Nanobody replacements against a DUF427 domain-containing protein

The target is a DUF427 domain-containing protein from Pseudomonadota.

Target sequence: MNQQSTRHSASDHPIVIHRHRARVTVRVGSQIVADTCKALTVHEATLPLALYIPREDVNMALLERSIHRTHCPYKGDAHYYSTFADGTWLDNVAWTYETPLPQVAQIKGHLSFYPDRIDEIIEEPFA

Starting nanobody, numbered sequentially along the chain: QVQLQESGGGLVQPGGSLRLSCAASGLTFELYTMGWFRQAPGKEREFVAMINYNGGRTDYADSVKGRFTISRDNGKNTVYLQMDSLKPEDTAVYYCAAGNRWLDSLRGNEKRLSWGQGTQVTVSS

Predicted structure:
Amino acid sequence: MNQQSTRHSASDHPIVIHRHRARVTVRVGSQIVADTCKALTVHEATLPLALYIPREDVNMALLERSIHRTHCPYKGDAHYYSTFADGTWLDNVAWTYETPLPQVAQIKGHLSFYPDRIDEIIEEPFA
Amino acid sequence: QVQLQESGGGLVQPGGSLRLSCAASGLTFELYTMGWFRQAPGKEREFVAMINYNGGRTDYADSVKGRFTISRDNGKNTVYLQMDSLKPEDTAVYYCAAGNRWLDSLRGNEKRLSWGQGTQVTVSS
Repeated sequence: MNQQSTRHSASDHPIVIHRHRARVTVRVGSQIVADTCKALTVHEATLPLALYIPREDVNMALLERSIHRTHCPYKGDAHYYSTFADGTWLDNVAWTYETPLPQVAQIKGHLSFYPDRIDEIIEEPFA
Repeated sequence: QVQLQESGGGLVQPGGSLRLSCAASGLTFELYTMGWFRQAPGKEREFVAMINYNGGRTDYADSVKGRFTISRDNGKNTVYLQMDSLKPEDTAVYYCAAGNRWLDSLRGNEKRLSWGQGTQVTVSS
């Protein structure tokens, strides 16, 4: 049975979540901030594709919680993380939904990174 | 390592057409957004077109909209740029570029891209 269960929102704002079929490594500066085989791919309406990485596979010691917050009517309240890398402060490079709305409950305990605010996302498809 | 190899450049008269190809190797092609940039002599490299990993979204520089069409064949690991109604202003070295599919755009992310060696396009009577 497929455990890539889909948590659909209203038909005018579809959200599809499935297991990402690759190892994902995220680098900021010279450091690997995340390395996971359990990422989720989130396809949301017309928004860019997003990877959600389990918090246990993120090096949280490299991240600092920001006072910045946003609200999504479909996912809930987002909190943000910043990092210091190679002598430079990088604001709000990742976000998370600590109490996601029921239709996207799967993203609880996951962080997503802005690809244009970090240095590299590497994918290695499973063999 | 990612390798991008352009072909199809050449000399063409104004109003003519060319089709550029870029063959990619050393990568899992469907994990990449592909695009084309160009650089005329004495000018900075500029964005031309991009196509996302599955072909569902394209974007074009204003100067080429309606004349150029980007496409990709994931079965052949190849991206194409069909260039119609060519003008002398289109004369440049054209570069194939690849970026991870999570980038929203190749424009503005040039430092994160892999690059081909370029192919010359000359539009001259």

All structures and binding effects described here are computed, and none is measured.

Q: Trial 1 makes W102M in the nanobody's CDR3. The starting design has no reliable pose, so W102 has no assignable contacts. What does methionine do?

A: Predicted binding is much stronger, and this becomes the running best. M102 rests against the target's L49, L51, P115 and I121. Its flexible, nonpolar side chain probably adapts well to this hydrophobic patch.

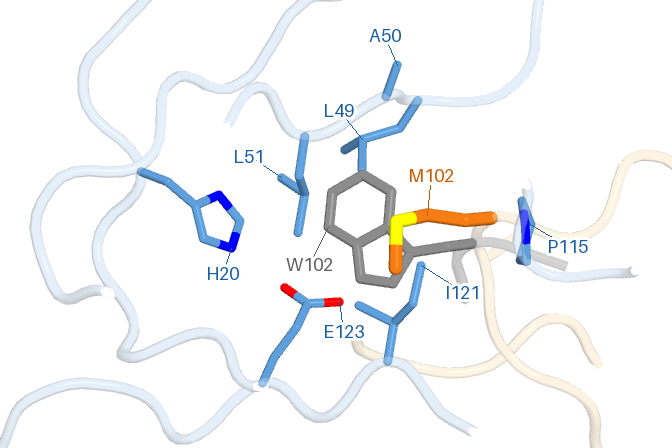
W102M near target L49, L51, P115 and I121, with the old side chain gray, the new one orange and target residues blue. Each close-up shows one of several predicted models, with close polar atoms joined by dashes; the text follows the consensus of the predictions, so the two can differ.

Q: Trial 2 tries D104L in CDR3, where the aspartate lies against the target's loop residue P48. How does leucine fare?

A: It ranks far worse, and D104 stays. The variant has no dependable pose. Leucine might seem a natural partner for proline, but the aspartate may be needed to shape the loop or face solvent.

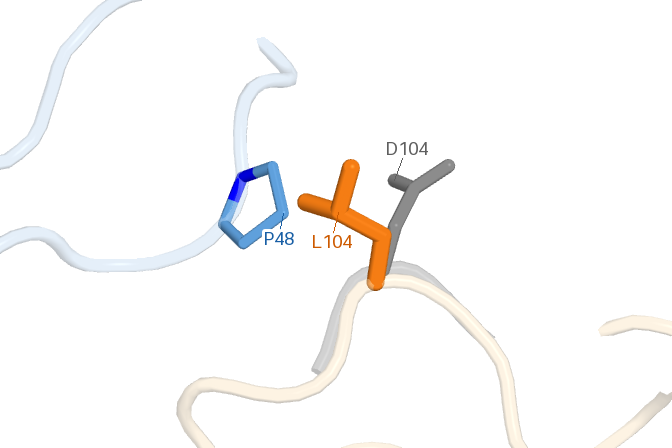
D104L overlaid beside target P48.

Q: Trial 3 combines G56D+M102W+K111R. G56 in CDR2 and K111 in CDR3 have no lasting target contacts, while M102 sits on the hydrophobic patch. What is the joint effect?

A: The predicted effect is strongly positive, and all three replacements enter the running best. R111 forms a salt bridge with the target's D119. W102 covers the patch, extends to target H20 and E123, and hydrogen-bonds to E123. D56 makes no stable contact, and the binder's Y53 and D104 lose their packing on target L49 and P48, respectively.

Since the starting design also has W102, the advance over the start comes from G56D+K111R. The salt bridge is a plausible cause, but neither replacement is tested alone.

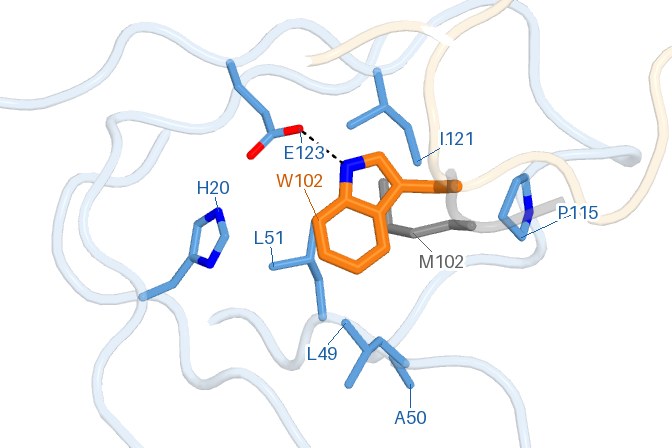
M102W among target H20, L49, L51, P115, I121 and E123.

Q: Trial 4 places N109R in CDR3, where the asparagine only grazes the target's D116. What follows from putting a positive charge here?

A: The replacement is expected to hurt greatly, so N109 remains. R109 does form a salt bridge with D116, and the contacts leave the result unexplained. An added charge pair need not improve a design.

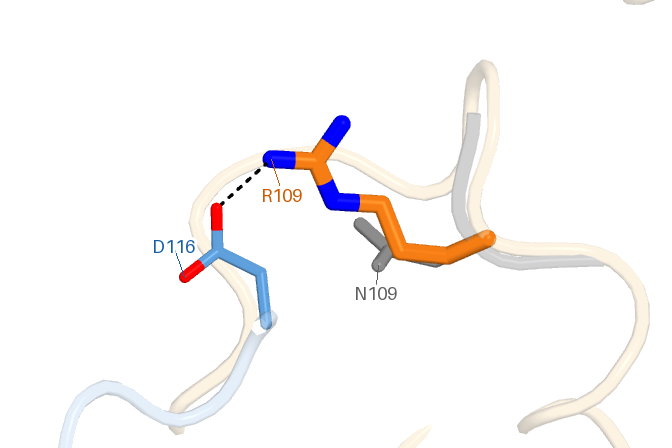
N109R beside target D116.

Q: Trial 5 makes R112K in CDR3. The arginine hydrogen-bonds to the backbone of target D116 and I118 and also leans on D116. How does lysine compare?

A: Lysine ranks worse and is dropped. It keeps the backbone hydrogen bonds, but neither it nor the binder's L103 packs against D116 any longer. Arginine's broad, flat guanidinium group probably seats this target loop more snugly than a small amino group can.

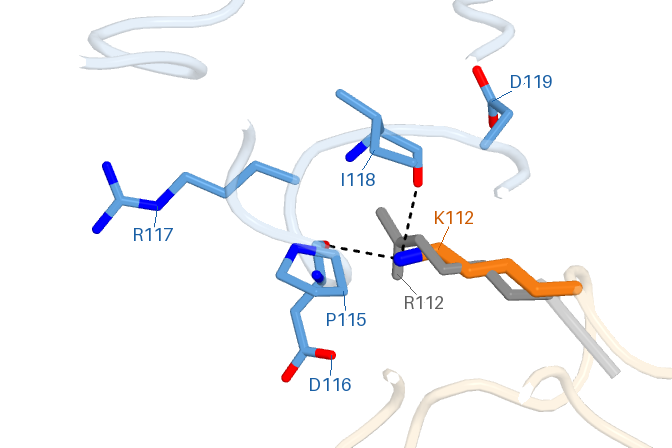
R112K beside the target segment from P115 to D119.

Q: Trial 6 tests R101L, at a CDR3 arginine that forms a salt bridge with the target's strand residue E123. What happens?

A: Predicted binding is far weaker, and R101 is retained. No convincing pose emerges. Leucine is shorter and uncharged, so it likely leaves E123 without its partner.

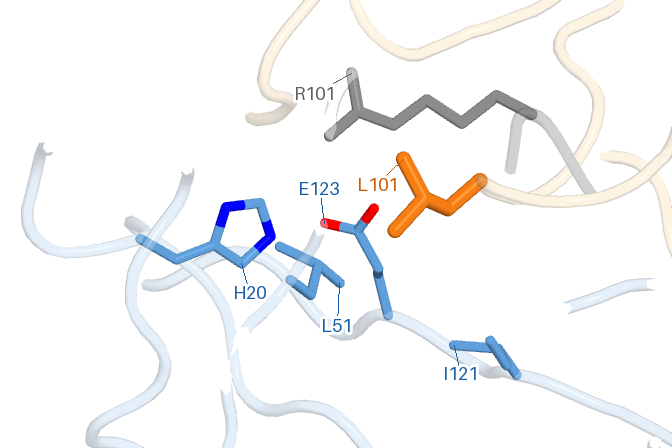
R101L near target H20, L51, I121 and E123.

Q: Trial 7 tries R101M, putting a long, flexible side chain in place of the same partner of target E123. How does it rank?

A: Far worse than the running best, again without a trustworthy pose. Methionine has more reach than leucine but no charge, so these two trials suggest that the salt bridge is what this position contributes.

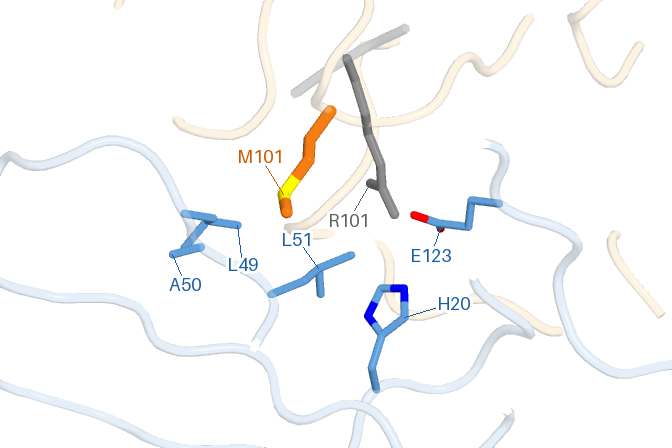
R101M near target H20, L49, L51 and E123.

Q: Trial 8 makes W102F. The tryptophan touches target H20, L49, L51, P115, I121 and E123, with a hydrogen bond to E123. What does a smaller ring do?

A: It is predicted to improve binding, and F102 joins the running best. The H20 contact and the hydrogen bond disappear, but the rest of the packing holds. The binder's R101 now also lies against target L49, and its D104 regains target P48. Phenylalanine may cover the patch while leaving its neighbors room to settle.

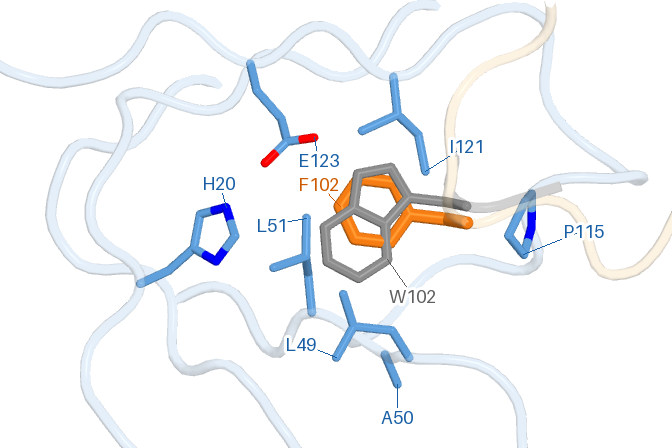
W102F among target H20, L49, L51, P115, I121 and E123.

Q: Trial 9 continues with F102L, replacing the ring that spans target L49, L51, P115, I121 and E123. How does the aliphatic side chain perform?

A: The predicted effect is negative, so phenylalanine stays. L102 reaches only L51 and I121, the pose shifts, and the binder's R111 loses its salt bridge to target D119. Leucine seems too short to span the patch as methionine and the aromatic rings do.

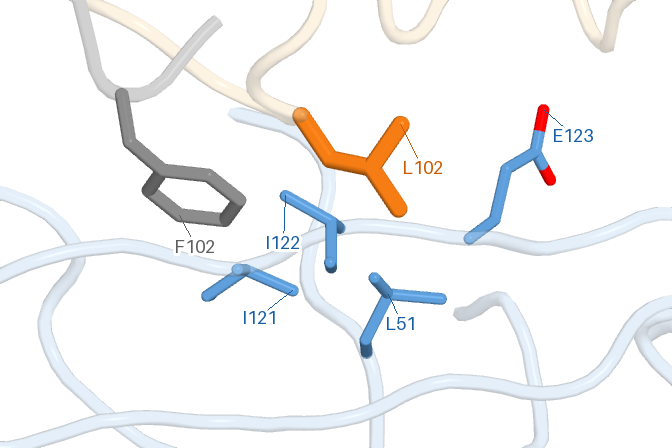
F102L overlaid near target L51, I121 and E123.

Q: Trial 10 moves to CDR1 with L31K. The leucine rests on the target's strand residues E123 and P125. What is the effect of lysine?

A: It is predicted to impair binding severely, and L31 is kept. The variant cannot be placed with confidence. Although the glutamate offers an opposite charge, this site probably favors leucine's nonpolar packing, and the binder's R101 already pairs with E123.

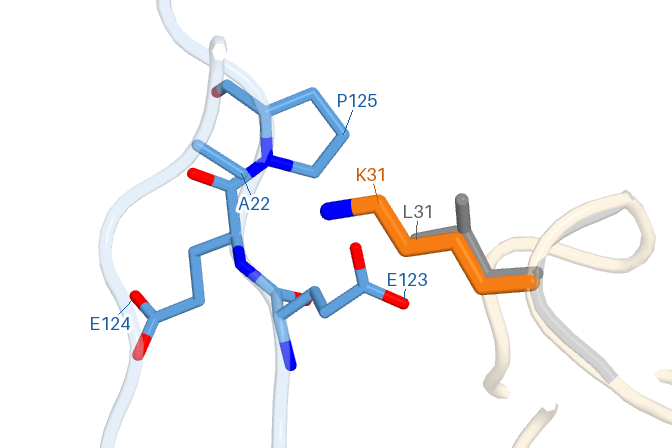
L31K overlaid near target E123 and P125.

Q: Trial 11 introduces L103H in CDR3, where leucine packs against the target's loop residues P115 and D116. How does histidine do?

A: The design ranks much worse and has no reliable pose, leaving the running best unchanged. A flat, polar ring is probably a poor substitute for leucine's branched hydrocarbon against the proline.

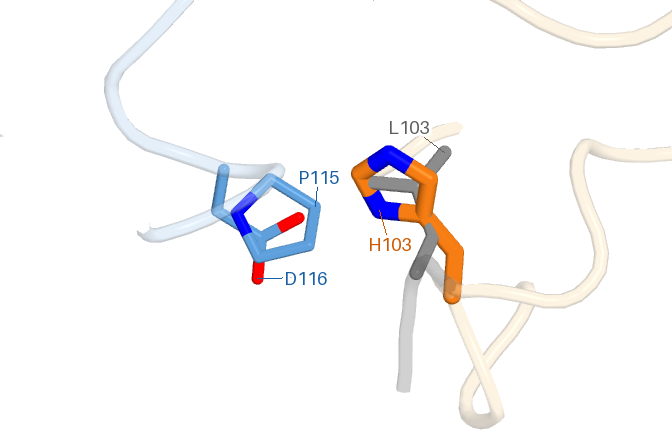
L103H beside target P115 and D116.

Q: Trial 12 tries L103W at that same contact with target P115 and D116. What does a large hydrophobic ring bring?

A: Much weaker predicted binding, with the pose again uncertain. L103 stays. Taken with histidine, this suggests that shape matters here as well as hydrophobicity, and that neither ring fits where leucine does.

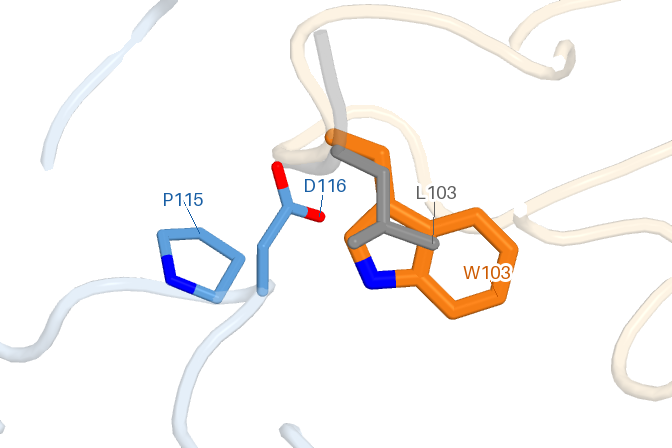
L103W beside target P115 and D116.

Q: Trial 13 makes Y32P in CDR1, at a tyrosine with no persistent target contact. What is the outcome?

A: Proline is expected to hurt badly and is not adopted. The nanobody takes a different pose, in which P32 just brushes the target's D91. Proline restricts the backbone and removes the aromatic ring, either of which could disturb the binding loops.

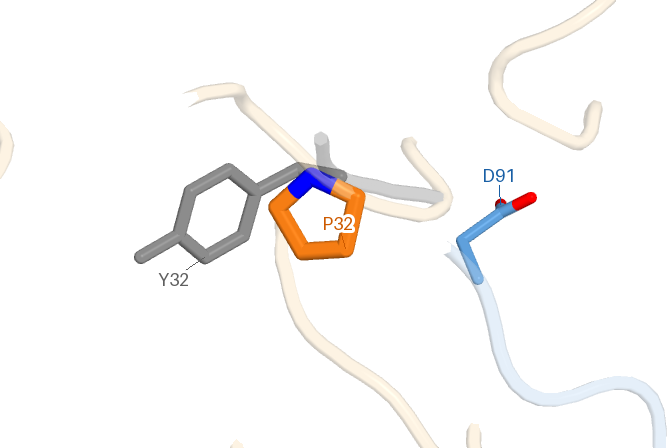
Y32P overlaid near target D91.

Q: Trial 14 combines Y32F+D104T+R112L. Y32 has no regular target contact, D104 touches target P48, and R112 packs on target D116 and bonds to the backbone of D116 and I118. How does the set fare?

A: The predicted effect is strongly negative, no credible pose is found, and none of the set is kept. Leucine's side chain cannot make arginine's hydrogen bonds, which is one likely cost, but the three effects cannot be separated.

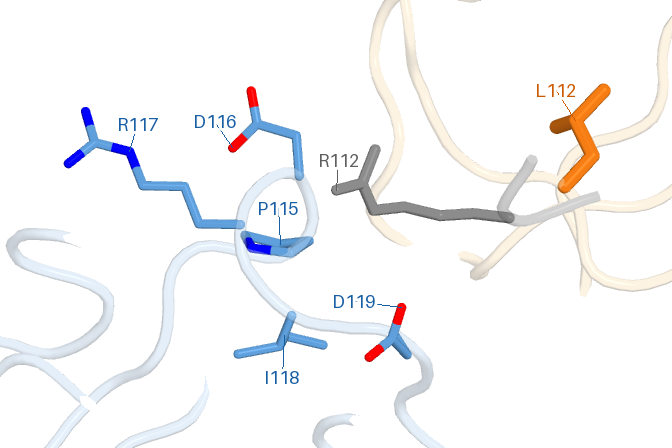
R112L overlaid beside the target segment from P115 to D119.

Q: Trial 15 combines F102Y+N109L+R112T. F102 covers the hydrophobic patch, N109 skims target D116, and R112 holds the target backbone at D116 and I118. What results?

A: The combination ranks far worse and is set aside. Y102 keeps the packing and adds hydrogen bonds to target H20 and E123. The binder's L109 and N100 gain packing on target D116 and I121, respectively. T112 lies against target D119, without the backbone hydrogen bonds. Their loss may outweigh the gains, though no single replacement can be blamed.

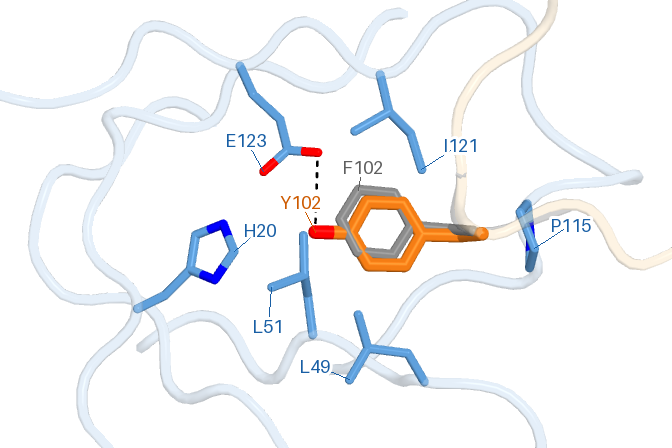
F102Y among target H20, L49, L51, P115, I121 and E123.

The best design overall comes from trial 8. It carries G56D+W102F+K111R, ranks far better than the start and has a confidently predicted interface.

Final sequence: QVQLQESGGGLVQPGGSLRLSCAASGLTFELYTMGWFRQAPGKEREFVAMINYNGDRTDYADSVKGRFTISRDNGKNTVYLQMDSLKPEDTAVYYCAAGNRFLDSLRGNERRLSWGQGTQVTVSS

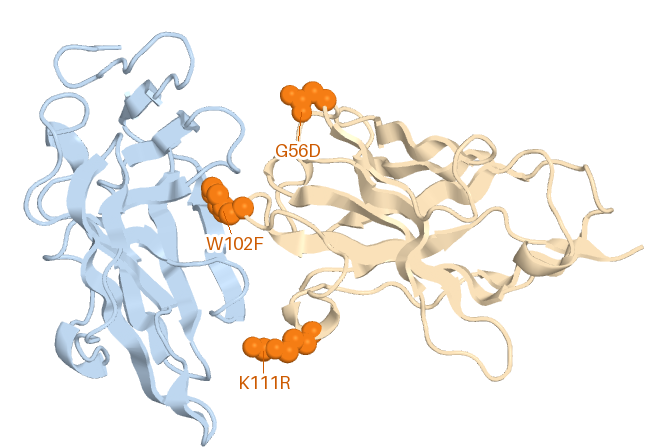
The final complex, with the target pale blue, the binder pale orange and side chains that differ from the start as orange spheres.

For this target, the predictions favor an interface carried mainly by CDR3. Binder position 102 needs a hydrophobic side chain that spans the target's L49, L51, P115 and I121, with phenylalanine preferred. Around it, arginine at 101 pairs with target E123, and arginine at 112 holds the backbone of D116 and I118. Arginine at 111 pairs with D119, although its benefit is never isolated. Leucines suit 31, against target E123 and P125, and 103, against P115 and D116, while aspartate suits 104 beside P48.

The predictions disfavor uncharged replacements at binder position 101, rings at 103, leucine at 102 or 104, lysine at 31 or 112, and proline at 32. They also disfavor arginine at 109, even though it gains a salt bridge.